The target was a hydrolase with this sequence: MSLERSQEHFTGAHVDGNQCNAFEDKVERTMRLSDRAIVFLDFDGVLHPVGVPALDEDFRLIENPALFVWRPILERLLAPYPMVGIVVSSDWRRLFDDATLIRLLGPLAARFVGVVESYGPSRSEEILSEVKRRGLTRWVALDDHPSVIAAQASDARFIACEPATGVSSVEVQRTLGLTLARLPVDDG

Its site combined short helices with surrounding loops, mixing hydrophobic and charged side chains. The starting binder was a helical miniprotein of 87 residues: LAELWKRYAELFPYLKQLMAYKYELNVELAEAEKYPGNPKAQKLIKELRAEIREVWAEIDKVVAEIREVMAQIKEALAREEAEARNQ

Predicted structure:
Amino acid sequence: MSLERSQEHFTGAHVDGNQCNAFEDKVERTMRLSDRAIVFLDFDGVLHPVGVPALDEDFRLIENPALFVWRPILERLLAPYPMVGIVVSSDWRRLFDDATLIRLLGPLAARFVGVVESYGPSRSEEILSEVKRRGLTRWVALDDHPSVIAAQASDARFIACEPATGVSSVEVQRTLGLTLARLPVDDG
Amino acid sequence: LAELWKRYAELFPYLKQLMAYKYELNVELAEAEKYPGNPKAQKLIKELRAEIREVWAEIDKVVAEIREVMAQIKEALAREEAEARNQ
């Protein structure tokens, strides 16, 4: 049976039963102990300009050449770090299943480890909730949301993008490169 | 098909507007919560919480509608592709 639930309210919380599946608990603990560095990745205003339609003029998702036009830039920036995973933080996670999100990531697909599962008052809070849920110590977020702009002022792991230029900005690329180089390999 | 595309093009930006509005309301709520003894702040907190619940419900409805429209577009594209092969 698929673990995909029709109940959108099964979020972030502990399982109420005292007899949690030991296999599921083991998998969750292993994921938290992986020490894998994570990029929380937005799409709109990061990998393509804000306002680009999600479908092309022929109503095909992957036939729109403006979609993900800046993805190759991220591919190059991550190339030195093959162990860095991607958690999708984009609102597209509400609209598309994981198989579609993986397909859209193209050459980055092998890095996919999931989506931000929490929904909350702001993007930065959703990301921080996911950091806590996964037990992450090494992460960075790429996002154009106003809450990420605000969070960047006090937490350099939030990298705010301008919606018109996203990751194509030289300053964003430089900041991301420096942040990736400084992530600890093992925080212990 | 054109009507489905038009509906999609209206809904997607609307969802983004709702998300932005939800954030703005939560910023206002956090500010009002700094003044718990102020009766005007308490009234505003109640109003903001009610508005946030309504925005959440609207977001859920819009997400469901976008998903339905996308399914209909996918089906329509498949029919057009099949018809093209018959020509």

All structures here were modeled, and every verdict on binding is a prediction from them, not a measurement. Each design was made from the current lead, initially the starting binder, and compared with it.

The first design was F12L/V63E. Phe12, in the binder's first helix, lay against target Trp92 and Leu95, and Val63, in its second, against target Arg94. What this variant did to predicted binding was reduce it sharply. No reliable pose emerged, and either the lost ring or the added charge could have been responsible.

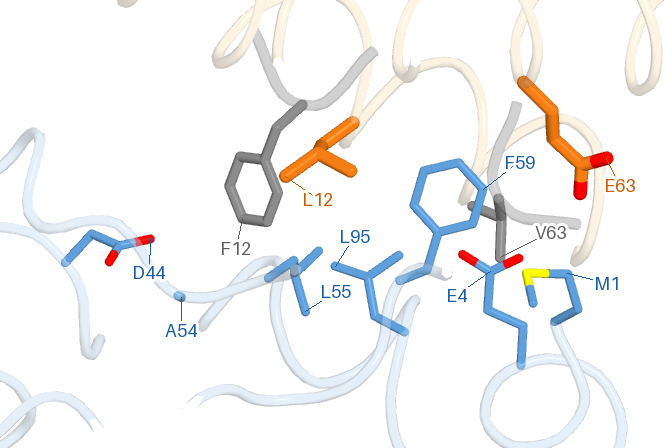
F12L/V63E is shown with target Asp44, Leu55 and Leu95, with old side chains gray, new ones orange and target residues blue. Each close-up shows one of several predicted models, with close polar atoms joined by dashes; a bond that most other predictions lack is treated as absent in the text.

Y8K/F12L paired the same Phe12 mutation with a change at binder Tyr8, which only grazed target Ala54 and Leu55. Honestly, this mutant looked like a step backward in the prediction. Its placement was uncertain. Both F12L designs had lost ground, suggesting that the aromatic ring mattered, though neither isolated it.

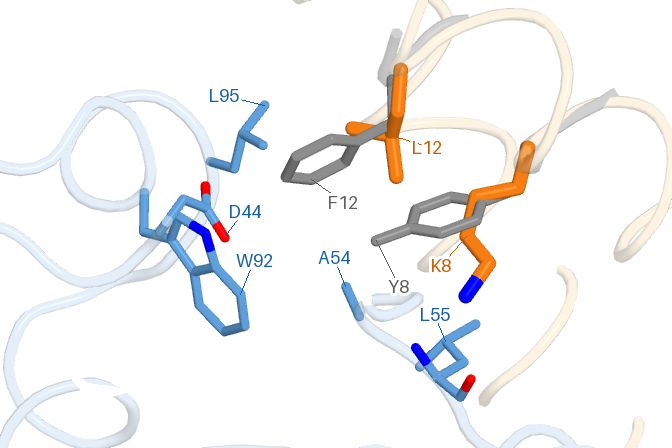
Y8K/F12L is overlaid on the lead's pose with target Ala54, Leu55, Trp92 and Leu95.

K16L replaced a binder lysine that formed a salt bridge with target Asp44. For predicted binding, the mutation was highly detrimental. The binder found no dependable position, probably because leucine offered the acidic group no partner.

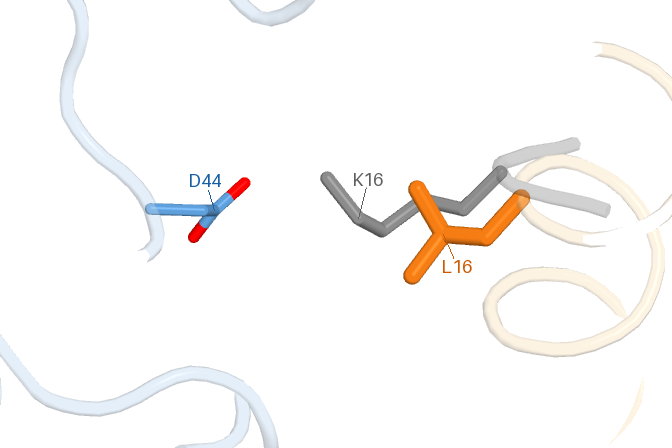
K16L is overlaid on the lead's pose beside target Asp44.

W5I changed binder Trp5, which rested on target Leu55. In terms of modeled binding, it made the binder far inferior to the current lead. No trustworthy pose remained; perhaps, in this setting, isoleucine could not replace the broad indole surface.

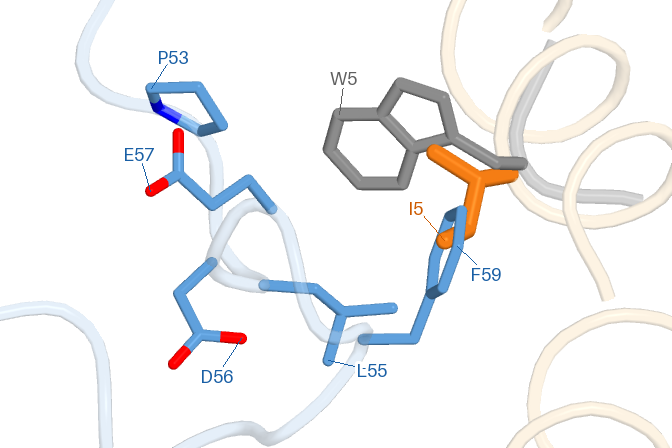
W5I is overlaid on the lead's pose with target Pro53, Leu55 and Phe59.

M19D altered binder Met19, which lay against target Asp91 and Arg94. In a word, the prediction was better, and this design became the current lead. Asp19 hydrogen-bonded to target His145, a gain that apparently outweighed sitting near the like charge of target Asp91.

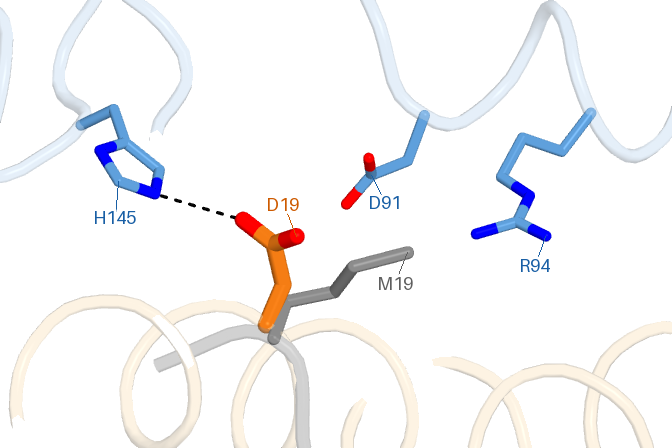
M19D is shown with target Asp91, Arg94 and His145.

K22L/D60E changed binder Lys22, which hydrogen-bonded to the target's Gly120 backbone and leaned on Pro121, and binder Asp60, which formed a salt bridge with target Arg94. Following these mutations, the binder was predicted to bind much more weakly. It could not be placed with confidence. Leucine's side chain cannot donate a hydrogen bond, but the longer acid may also have contributed.

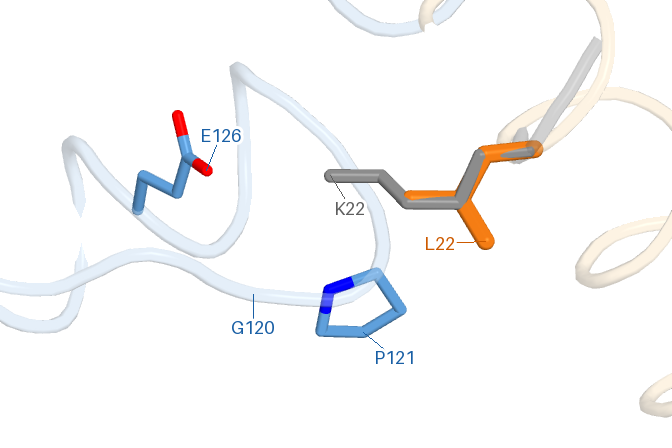
K22L is shown with target Gly120, Pro121 and Glu126.

K16E reversed the charge of binder Lys16, which by now touched target Val50 and paired with target Asp144. Its effect on computed binding was to reduce it. Glu16 sat near target Asp44, and binder Val63 gained contact with target Leu95. Together with K16L, this suggested that the acidic patch preferred a positive partner.

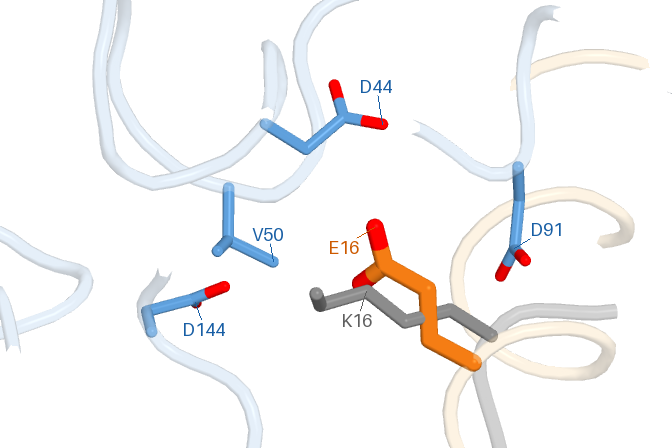
K16E is shown with target Asp44, Val50, Asp91 and Asp144.

L15N replaced binder Leu15, which had no persistent target contact in the current lead. The mutant looked like a wash in the model and was not kept. Asn15 made no lasting contact either, which probably explained the indifference.

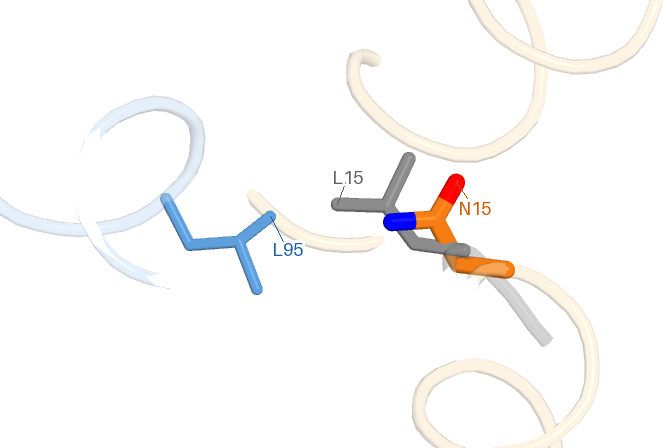
L15N is shown with target Leu95.

Y23Q changed binder Tyr23, which lay across target Ser122, His145, Pro146 and Ser147. For binding, this was predicted to be severely detrimental. There was no convincing pose, and flexible glutamine likely could not cover that surface as a flat ring did.

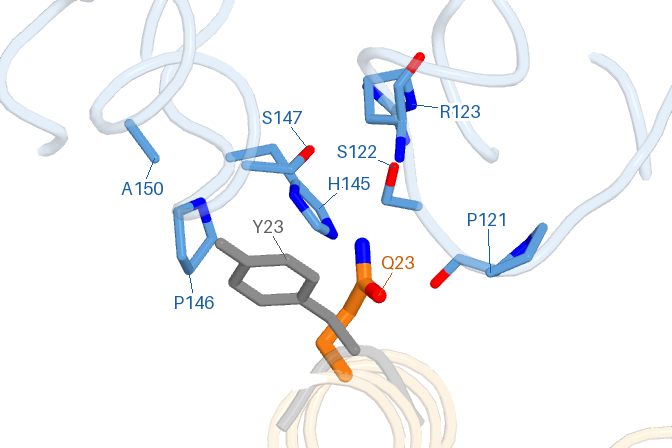
Y23Q is overlaid on the lead's pose with target Ser122, His145, Pro146 and Ser147.

M70I altered binder Met70, which contacted target Leu95 and Phe96. In predicted binding, it made the binder superior to the current lead, and it was carried forward with M19D. Ile70 retained only Phe96, while binder Lys16 left target Val50 and Asp144 for Asp44. A stiffer, branched side chain may have suited this hydrophobic spot, but the contacts did not clearly explain the gain.

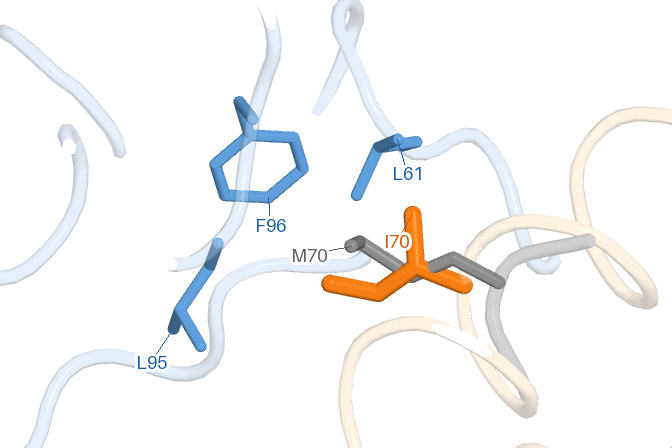
M70I is shown with target Leu61, Leu95 and Phe96.

I59Y/L77M changed binder Ile59, which just brushed target Arg94, and binder Leu77, which rested on target Phe59 and Arg60. The computed verdict, in a word, was worse. Tyr59 hydrogen-bonded to target Asp91 and pressed against Arg94, but Met77 held no stable contact, and binder Lys22 lost target Pro121. These losses may have outweighed the gains, though neither mutation was tested alone.

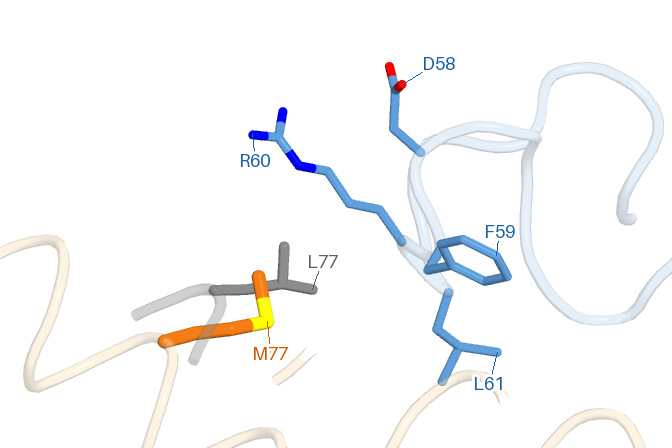
L77M is shown with target Asp58, Phe59, Arg60 and Leu61.

L77F put a ring in place of that same leucine beside target Phe59 and Arg60. Afterward the binder was expected to bind about as strongly as before, so the lead stood. Phe77 kept only Arg60; elsewhere, binder Trp5 gained target Leu61 and binder Lys16 lost its bridge to target Asp44. The changes seemingly balanced out.

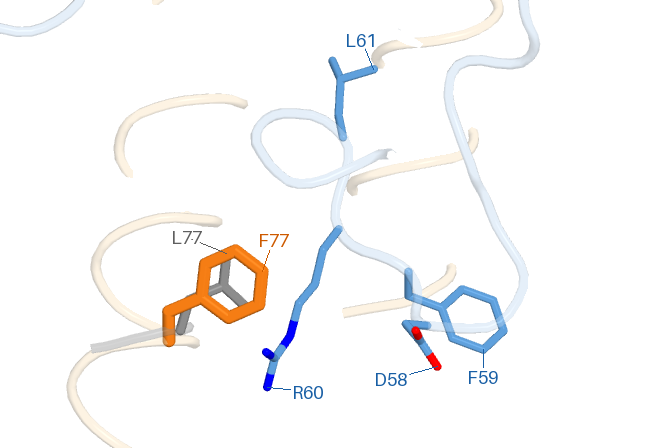
L77F is shown with target Asp58 through Leu61.

Y23H/L77R changed both binder Tyr23, on the target patch of Ser122 and His145 through Ser147, and binder Leu77, on target Phe59 and Arg60. What the pair did to modeled binding was weaken it. His23 kept the patch except Ser122, while Arg77 touched target Asp58 and Phe59 and hydrogen-bonded to the Asp58 backbone. Given Y23Q, the smaller ring was a plausible but unproven cause.

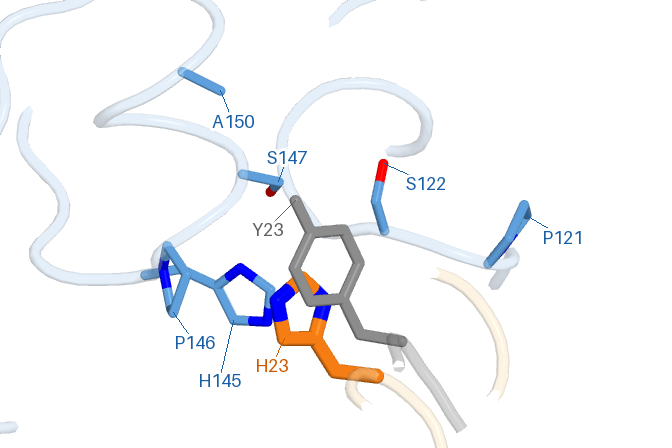
Y23H is shown with target Ser122, His145, Pro146 and Ser147.

L1H/K22F replaced binder Leu1, which touched target Phe59, and binder Lys22, the partner of target Gly120 and Pro121. Frankly, the prediction looked like a step backward. Both new residues kept those neighbors, but Phe22 lacked the backbone hydrogen bond. Binder Asp19 also traded target His145 for a salt bridge with Arg94, and binder Trp56 lost target Gly120. The missing hydrogen bonds may have been the cost.

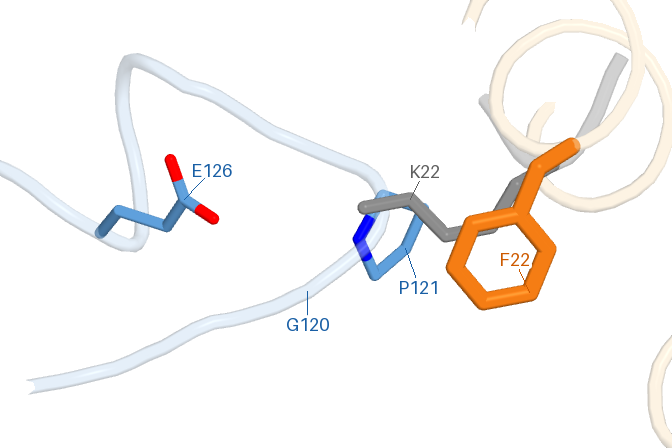
K22F is shown with target Gly120, Pro121 and Glu126.

L77E placed an acid where binder Leu77 met target Phe59 and Arg60. For predicted binding it was neutral, and it was not retained. Glu77 made no sustained contact, implying that packing here contributed little.

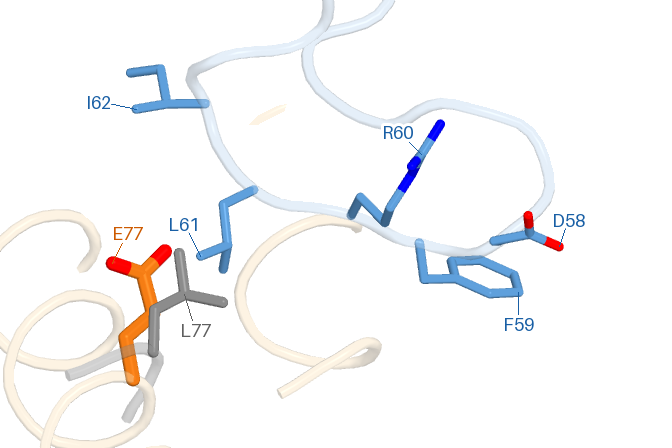
L77E is shown with target Asp58 through Ile62.

W5I/A20Y changed binder Trp5, by now against target Pro53, Leu55 and Phe59, and binder Ala20, which had no regular partner. The pair was predicted to make the binder superior to the current lead, and both mutations were kept. The pose shifted: Ile5 met target Leu61, Tyr20 lay on target His145 and Pro146, and binder Lys16 switched from target Asp44 to Asp144. Since W5I alone had been very costly earlier, the added ring plausibly helped, but A20Y was never isolated and the background had changed.

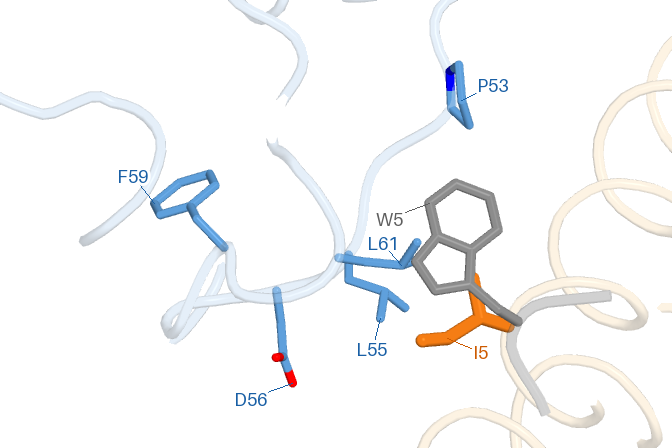
W5I is shown with target Pro53, Leu55, Phe59 and Leu61.

I5W/Y8F changed binder Ile5, on target Leu61, and binder Tyr8, which now hydrogen-bonded to the target's Ala54 backbone and rested on Leu55. Summed up in a word, the prediction was neutral, and the lead stayed. The pose moved again, with Trp5 on target Leu55, Phe8 only skimming target Leu61, and binder Phe12 reaching target Asp44. New packing may have offset the lost hydrogen bond.

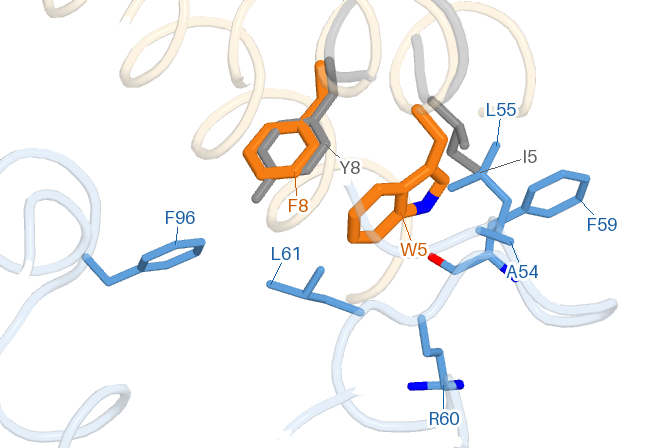
I5W/Y8F is shown with target Ala54, Leu55 and Leu61.

The best design overall carried W5I/M19D/A20Y/M70I, had a confidently modeled interface, and was predicted to bind far better than the start: LAELIKRYAELFPYLKQLDYYKYELNVELAEAEKYPGNPKAQKLIKELRAEIREVWAEIDKVVAEIREVIAQIKEALAREEAEARNQ

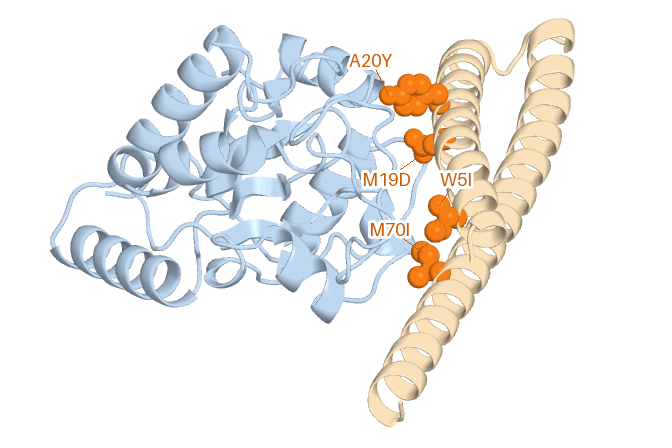
The final complex is shown with the target pale blue, the binder pale orange and side chains that differ from the start as orange spheres.

The predictions favored an interface carried largely by the binder's first helix. They preferred lysine at position 16 facing target Asp44 or Asp144, aspartate at 19 bonding to target His145, and tyrosine at 23 covering target Ser122 and His145 through Ser147. With less certainty, because the evidence came from paired mutations, they favored tyrosine at 20 beside target Pro146, phenylalanine at 12 against target Trp92 and Leu95, and lysine at 22 reaching the target's Gly120 backbone. On the second helix, they preferred isoleucine to methionine at 70, against target Phe96.

Binder positions 15 and 77 tolerated the single mutations tried, while the preference at 5 appeared to depend on the surrounding sequence and pose. The changes to avoid, according to the predictions, were removing or reversing the charge at 16, giving up the tyrosine at 23 and, more tentatively, losing the ring at 12 or making 22 hydrophobic.